Residue replacements in a nanobody against a DUF501 protein

The target was a bacterial DUF501 domain-containing protein: MVSEYEMKILAEQLGRLPREVRAIERYCPLGHPQVIRVYPLIGEKPFPTLFWLTCPSLIQQISRLEYQGVIEIVERLVQVDVSFRARYHKDHRTYITERWAELSEDDRRWVEAKGLRLVFMERGIGGVRDWDTVKCLHMHYAHHQARENVIGRWLDDHYAIVECQAKS

The starting binder was this nanobody, numbered sequentially along its chain: QVQLVESGGGLVQAGGSLRLSCAASGSIFGIDGMGWYRQAPGKQRELVAAIFFDGGTEYADSVKGRFTLSRDNAKNTVYLQMNSLKPEDTAVYYCNVRGIFEYWGQGTQVTVSS

A model of the two together, with the target as the first chain:
Amino acid sequence: MVSEYEMKILAEQLGRLPREVRAIERYCPLGHPQVIRVYPLIGEKPFPTLFWLTCPSLIQQISRLEYQGVIEIVERLVQVDVSFRARYHKDHRTYITERWAELSEDDRRWVEAKGLRLVFMERGIGGVRDWDTVKCLHMHYAHHQARENVIGRWLDDHYAIVECQAKS
Amino acid sequence: QVQLVESGGGLVQAGGSLRLSCAASGSIFGIDGMGWYRQAPGKQRELVAAIFFDGGTEYADSVKGRFTLSRDNAKNTVYLQMNSLKPEDTAVYYCNVRGIFEYWGQGTQVTVSS
């Protein structure tokens, strides 16, 4: 359960109060929220992103990697390395399974009645329909911090990503 | 729904200047990086410049010293001042916003005549 105090911190971290936060999945070493889990149905609309980074320092570090061309590097790895691609596809399946299980039984019935099941079953991490593509690194790193994710692990293996940094 | 509104593109003579702007609006969470990519016909899209929430910047080598990026964090707006323009700068320029989510503008044409 997320306290009023923690919700205030999240609003400061994100620049706006997030809706449908279900848990803080990870805190940084300084005790600040770092990853949250968000209910995948907000205002009767699918919201397929289950885990969000909230730490401004991590968001910045990942954004710098994205601007330095790391998305393209990782996407090429998915496309040419059979073992990496297999692990990546498993991450999408695991994510989709957990996201579906997050919905209440009533909300699953509602989603099916509205014809929205495929959005939840086919959109991978980052909302991608083509699982051989990579849209952003933030969602993969959030997933890595909360669970297991091959892209997030690869980033930790190749870059010095540091938790709970003050401004860079 | 997030929207990126781009302006400032057009036709300019070599040696001239243009100023691009891009304002991000809507339900935006965790914005950190804002910037510009460009793509000439038949070429790969390339980073031009990015500016982070703390004011740090990255520039492509081909534009260093000629282009200056700035941002107004209160307005979620980024500006690209392009000076000493060359025909090689001709491209569609795309606004990009990165953070926990990524957004792209529809692009604005910059044409530099010789």

All structures and outcomes below were computed, and none was checked by experiment.

In round 1, binding after p.Asp32Thr, p.Ala50Val and p.Asn96Val was predicted to be much weaker than for the starting design, the initial reference. Binder Asp32 in CDR1 had rested against target Gln60 and Ser63, while Ala50 in CDR2 touched target Tyr67 and Asn96 in CDR3 hydrogen-bonded to it. The variant could not be placed reliably, but valine's side chain cannot form that bond.

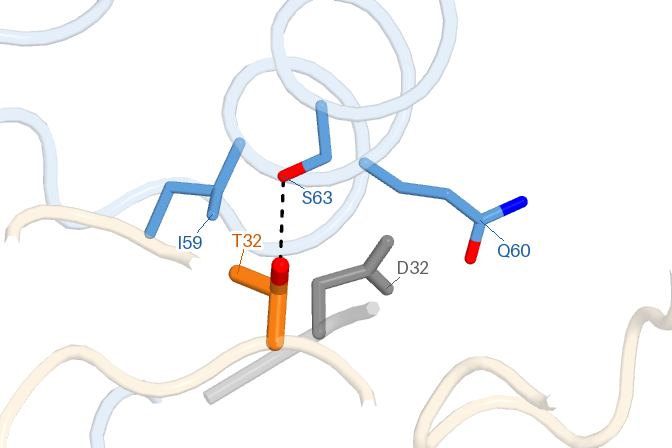
Binder p.Asp32Thr near target Ile59, Gln60 and Ser63, with the old side chain gray, the new one orange and target residues blue. These views use one predicted model apiece and draw its polar contacts as dashes; the text goes by what most predictions agree on, which may be fewer bonds.

In round 2, p.Phe29Leu, p.Asp32Glu and p.Arg98Leu in the binder were expected to lower affinity sharply. CDR1's Phe29 had nestled among target Leu14, Arg16, Pro18 and Trp52, and CDR3's Arg98 had formed a salt bridge with target Glu66. No dependable complex emerged, though losing both an aromatic ring and a paired charge was a plausible cause.

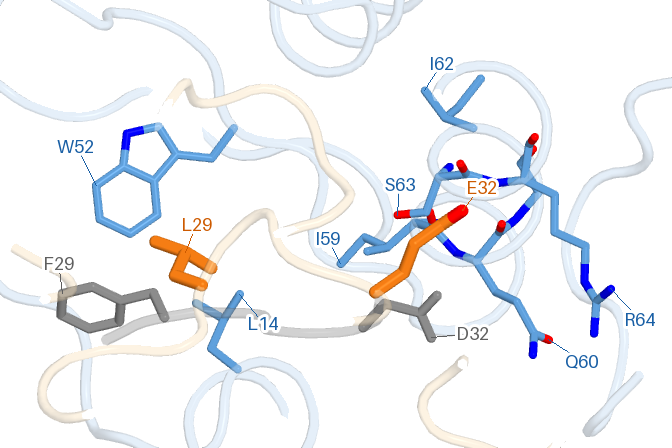
Binder p.Asp32Glu and p.Phe29Leu, overlaid on the reference pose near target Leu14, Trp52 and Gln60.

In round 3, the variant with p.Asp54Thr and p.Phe101Trp fell far short of the reference in predicted binding. CDR2's Asp54 had hydrogen-bonded to target Gln60, and CDR3's Phe101 had sat against target Phe47, Thr49, Trp52 and Met139. Tryptophan may have been too bulky for that largely hydrophobic patch, but the new arrangement was uncertain.

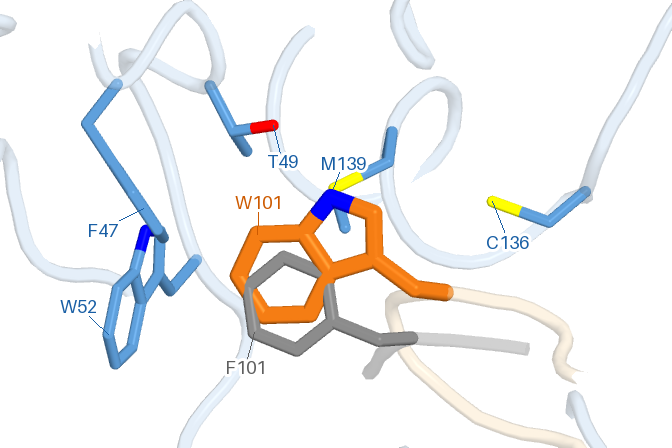
Binder p.Phe101Trp, overlaid on the reference pose near target Phe47, Trp52 and Met139.

In round 4, the variant with p.Asp32Tyr and p.Phe53Ile was predicted to gain affinity. Binder Tyr32 reached further than aspartate, lying against target Pro56, Ile59 and Gln60 and hydrogen-bonding to the backbone of target Gln13. In CDR2, Phe53 had lacked a lasting contact, whereas Ile53 made a backbone hydrogen bond to target Gln60, and its neighbors Phe52 and Asp54 also gained contacts there. Either replacement could have helped, and both entered the reference.

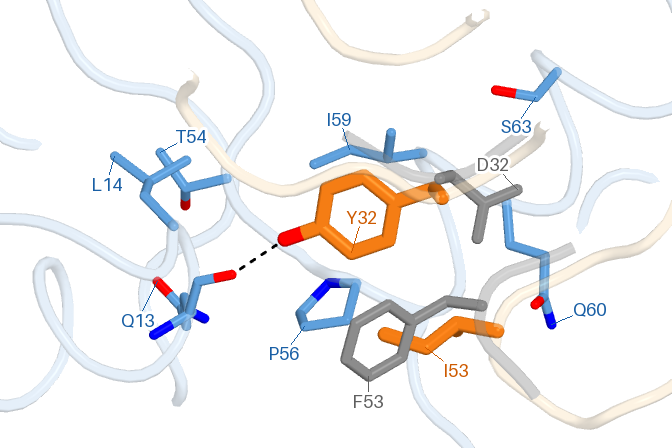
Binder p.Asp32Tyr and p.Phe53Ile near target Gln13, Pro56, Ile59 and Gln60.

In round 5, modelled binding after p.Tyr32Phe and p.Ala50Met was much weaker. Phenylalanine lacked the hydroxyl that had linked binder Tyr32 to target Gln13, and methionine put a long side chain where little Ala50 had met target Tyr67. Without a trustworthy pose, a lost bond and crowding both remained possible causes.

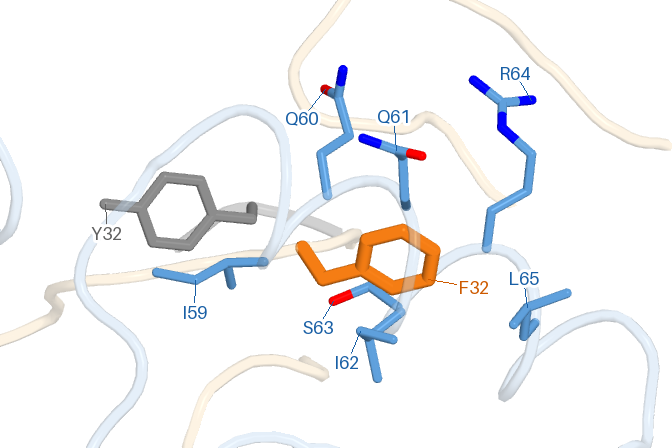
Binder p.Tyr32Phe, overlaid on the reference pose near target Ile59, Gln60 and Ser63.

In round 6, p.Phe52Tyr, p.Gly99Lys and p.Phe101Leu in the binder were expected to reduce affinity greatly. Phe52 had lain along target Gln60, Arg64 and Tyr67. In CDR3, Gly99 had made a backbone hydrogen bond to target His138, and Phe101 had covered the hydrophobic patch. The new contacts were unresolved, but lysine may not have fitted where glycine did, and leucine offered less surface.

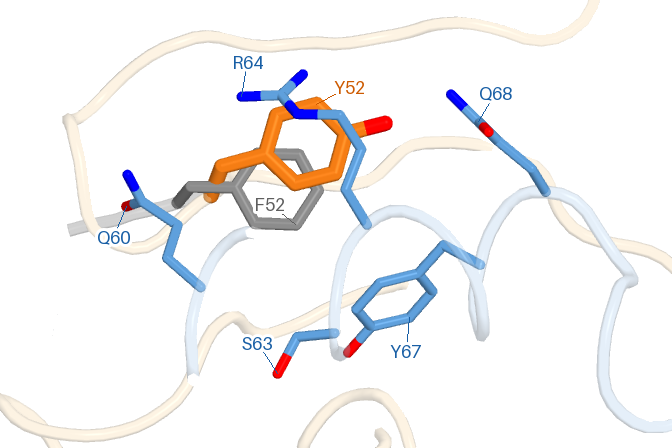
Binder p.Phe52Tyr, overlaid on the reference pose near target Gln60, Arg64 and Tyr67.

In round 7, predicted binding of the variant with p.Phe29Leu and p.Tyr32Leu underperformed the reference by a wide margin. Binder Leu29 kept target Leu14, Arg16 and Trp52 but lost Pro18. Binder Leu32 retained only target Ile59, giving up Pro56, Gln60 and the bond to Gln13. The leucines apparently preserved hydrophobic character without the reach of the rings.

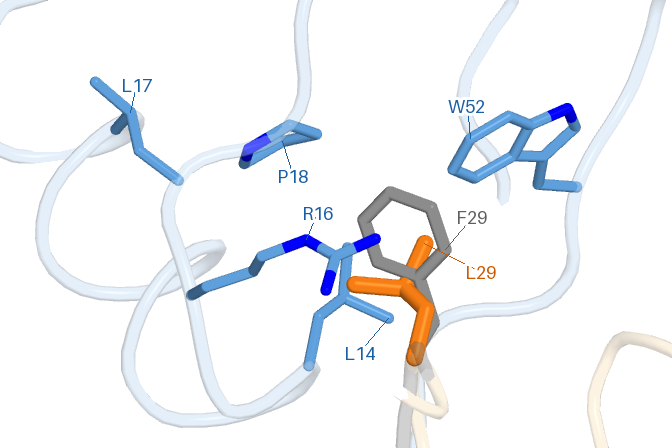
Binder p.Phe29Leu near target Leu14, Arg16, Pro18 and Trp52.

In round 8, the variant with p.Gly33Lys, p.Ile53Leu and p.Glu58Asp was predicted to lose much affinity. Binder Gly33 and Ile53 had made backbone hydrogen bonds to target Tyr67 and Gln60, respectively. CDR2's Glu58 had paired with target Arg64 and hydrogen-bonded to target Gln68. Aspartate's shorter reach or lysine's bulk might have mattered, although no reliable structure showed this.

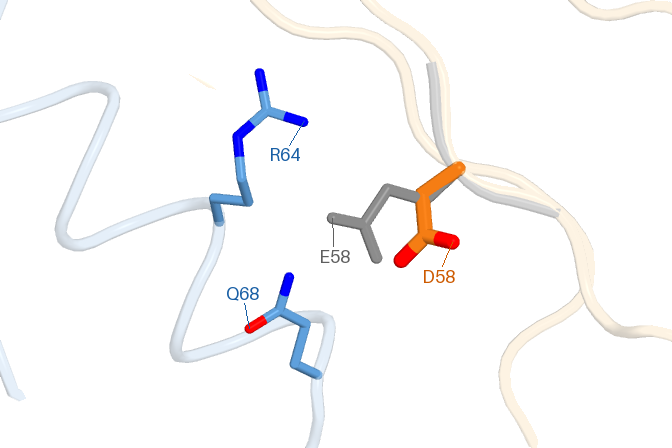
Binder p.Glu58Asp, overlaid on the reference pose near target Arg64 and Gln68.

In round 9, computed binding after p.Ile53Asn and p.Asn96Phe was far weaker. Binder Ile53 had bonded through its backbone to target Gln60, while Asn96 had held target Tyr67 through both backbone and side-chain hydrogen bonds. Phenylalanine exchanged that small amide for a large nonpolar ring, a possible misfit, though the variant's placement was unclear.

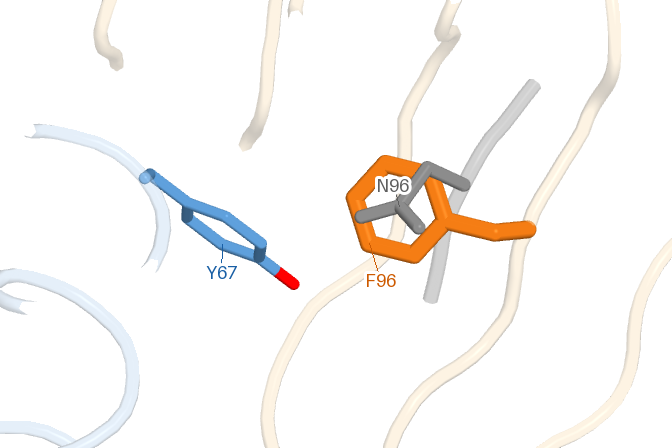
Binder p.Asn96Phe beside target Tyr67.

In round 10, p.Ser27Ala, p.Phe52Trp and p.Asn96Met in the binder were expected to cut affinity steeply. CDR1's Ser27 had only grazed target Arg16, whereas Phe52 and Asn96 had both pressed against target Tyr67. The model gave no firm pose, but the enlarged ring and the missing amide seemed the likelier causes.

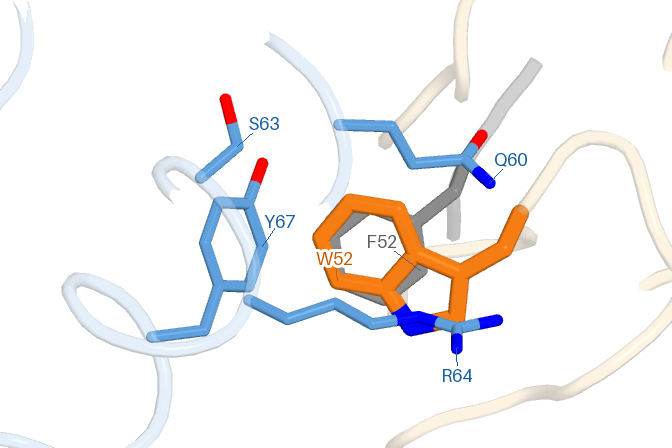
Binder p.Phe52Trp near target Gln60, Arg64 and Tyr67.

In round 11, the variant with p.Ile28Leu, p.Phe52Tyr and p.Ile53Leu trailed the reference in predicted binding. Binder residue 28 lost its faint contact with target Leu14 and Arg16. Tyr52 kept target Arg64 and Tyr67 but left Gln60, which binder Leu53 now merely brushed. Binder Asp54 also lost contacts with Gln60, and Glu58 lost its salt bridge, suggesting that these conservative replacements together loosened CDR2.

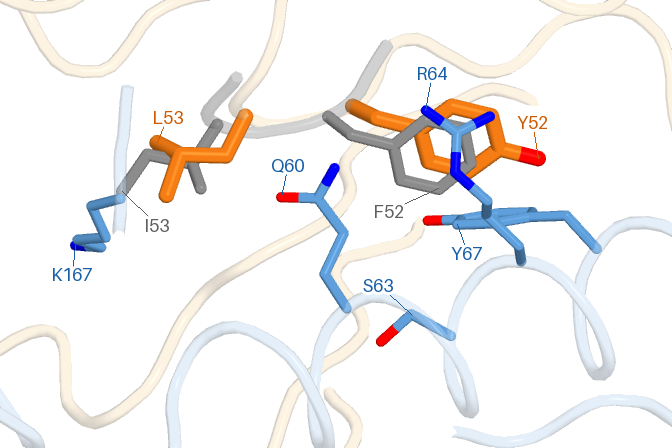
Binder p.Phe52Tyr and p.Ile53Leu near target Gln60, Arg64 and Tyr67.

In round 12, the variant with p.Tyr32Pro, p.Gly33Ser and p.Gly56Ser was predicted to gain affinity, and it became the reference. CDR2's Ser56 hydrogen-bonded to target Arg64, which glycine had hardly reached, and binder Ser27 and Ile53 settled against target Arg16 and Gln60, respectively. Yet Pro32 gave up tyrosine's contacts, and Ser33 lost the backbone bond to target Tyr67. Proline may have stiffened CDR1 usefully, but the contacts explained the gain only partly.

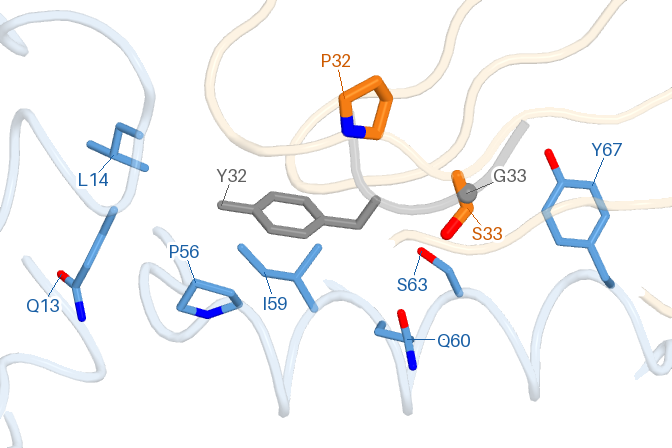
Binder p.Tyr32Pro and p.Gly33Ser near target Gln13, Gln60, Ser63 and Tyr67.

In round 13, binding after p.Ser33Gly and p.Glu102Thr was predicted to be stronger, and both were kept. Binder Gly33 recovered its backbone bond to target Tyr67. New backbone bonds joined binder Ile28 to target Arg16, and binder Ile31 and Pro32 to target Gln60, although binder Ser27 and Asp54 lost hydrogen bonds. CDR3's Thr102, like the glutamate before it, only skimmed target Lys135, now along with Glu66 and Cys136. Glycine perhaps let CDR1 settle closer, but its effect was not isolated.

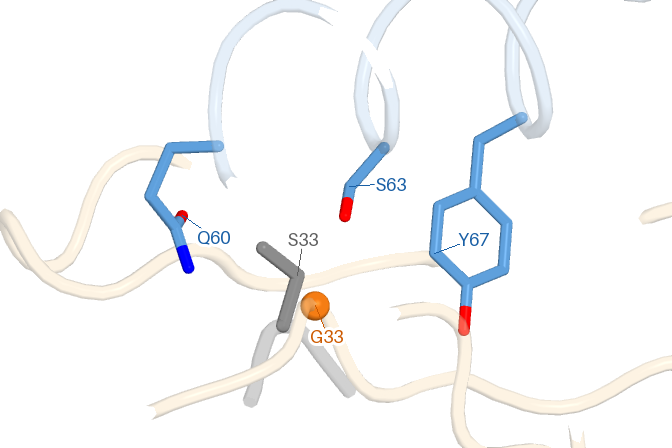
Binder p.Ser33Gly near target Gln60, Ser63 and Tyr67.

In round 14, p.Pro32Lys and p.Ile100Leu in the binder were expected to lower affinity severely. Pro32 had bonded through its backbone to target Gln60, and CDR3's Ile100 had fitted against target Trp52 and Ile59. No convincing complex resulted, possibly because lysine freed the loop or leucine's different branching spoiled the fit.

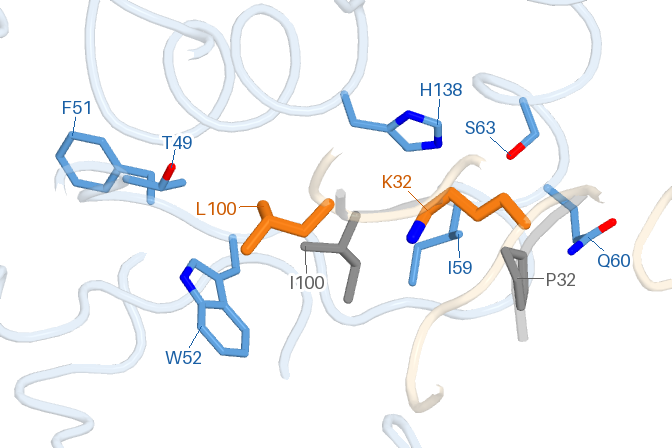
Binder p.Ile100Leu and p.Pro32Lys, overlaid on the reference pose near target Trp52, Ile59 and Gln60.

In round 15, modelled binding of the variant with p.Gly30Tyr, p.Met34Phe and p.Phe101Tyr lagged far behind the reference. Binder Tyr30 kept the backbone bond to target Leu14 and added packing against Leu14, Pro56 and Ile59, while residue 34 still scarcely met target Tyr67. However, Tyr101 lost target Thr49 and Trp52, and binder Ile31 and Pro32 lost their bonds to target Gln60. The extra packing apparently could not offset disruption in both loops.

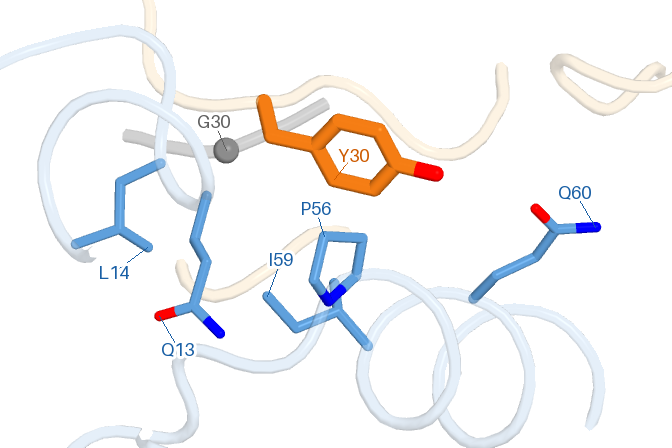
Binder p.Gly30Tyr near target Leu14, Pro56 and Ile59.

In round 16, the variant with p.Pro32Gly, p.Gly33Asp and p.Phe52Tyr was predicted to lose a great deal of affinity. The binder shifted, and CDR1 lost backbone bonds to target Arg16, Gln60 and Tyr67. Tyr52 left the target helix to hydrogen-bond with target Lys45, which Asp33 touched lightly. Added flexibility and charge may have unseated CDR1.

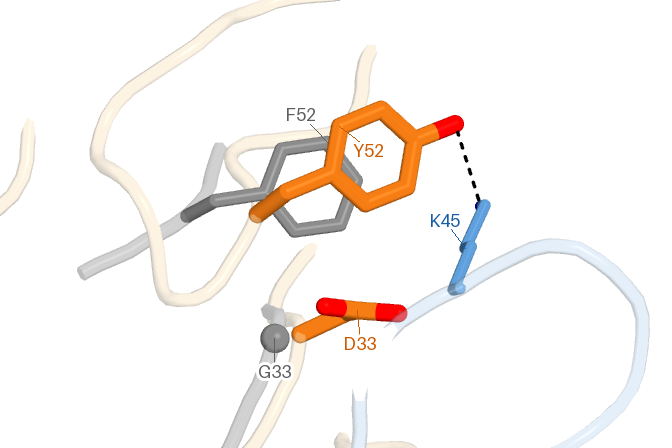
Binder p.Phe52Tyr and p.Gly33Asp near target Lys45, with the old binder overlaid on the new pose.

In round 17, computed binding after p.Phe52Tyr and p.Gly99Arg was much weaker. Binder Phe52 had leaned on target Ser63, Arg64 and Tyr67, and Gly99 had bonded to target His138. The resulting geometry was doubtful, but arginine may have obstructed that close backbone approach.

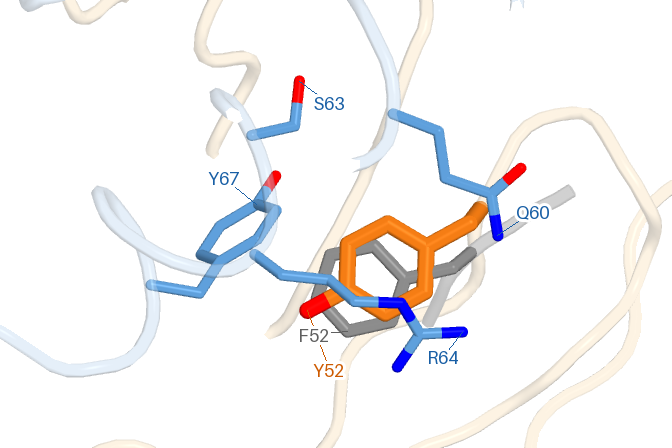
Binder p.Phe52Tyr near target Ser63, Arg64 and Tyr67.

In round 18, p.Asn96Met and p.Gly99Asn in the binder were expected to weaken affinity greatly. Methionine removed the amide that had bonded to target Tyr67, and asparagine added a side chain where glycine had approached target His138. Either could have upset CDR3, and the variant had no well-defined placement.

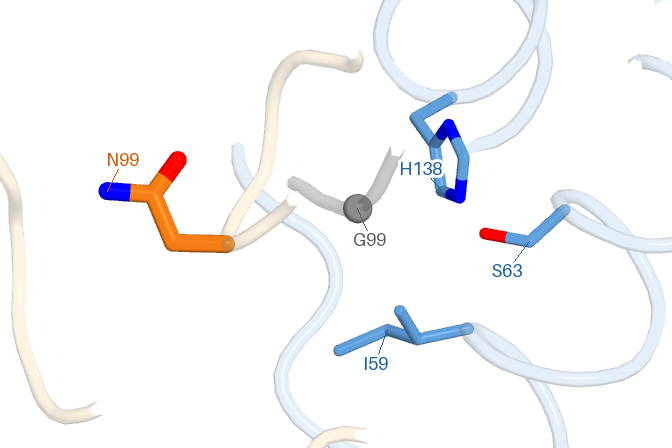
Binder p.Gly99Asn near target Ile59, Ser63 and His138.

The best design came from round 13 and had a confidently modelled interface. It carried p.Asp32Pro, p.Phe53Ile, p.Gly56Ser and p.Glu102Thr, and was predicted to bind far better than the start: QVQLVESGGGLVQAGGSLRLSCAASGSIFGIPGMGWYRQAPGKQRELVAAIFIDGSTEYADSVKGRFTLSRDNAKNTVYLQMNSLKPEDTAVYYCNVRGIFTYWGQGTQVTVSS

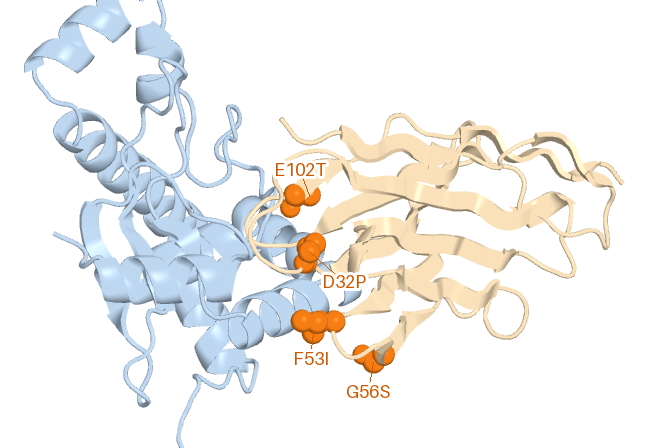
The final complex, with the target pale blue, the binder pale orange and side chains differing from the start as orange spheres.

Because replacements always came in groups, the preference at any one position remained an inference. The predictions favored a binder that surrounded target Tyr67 with framework Tyr37 and Leu47, small Ala50, aromatic Phe52, the amide of Asn96 and the backbone of Gly33. Along the same target helix, they favored complementary polar partners: binder Arg98 for Glu66, binder Asp54 and Ser56 for Arg64, and binder Glu58 for Gln68. Target Gln60 was held by backbone bonds from binder Ile31, Pro32 and Ile53. Around target Trp52, the preferred binder side chains were hydrophobic, with phenylalanine at 29 and 101 and isoleucine at 100.

The predictions disfavored combinations that put large side chains in place of binder glycines 30, 33 or 99, removed the amide at 96, or altered the rings at 29, 52 or 101. Overall, they favored keeping these anchors and the close backbone fit around them over adding bulk.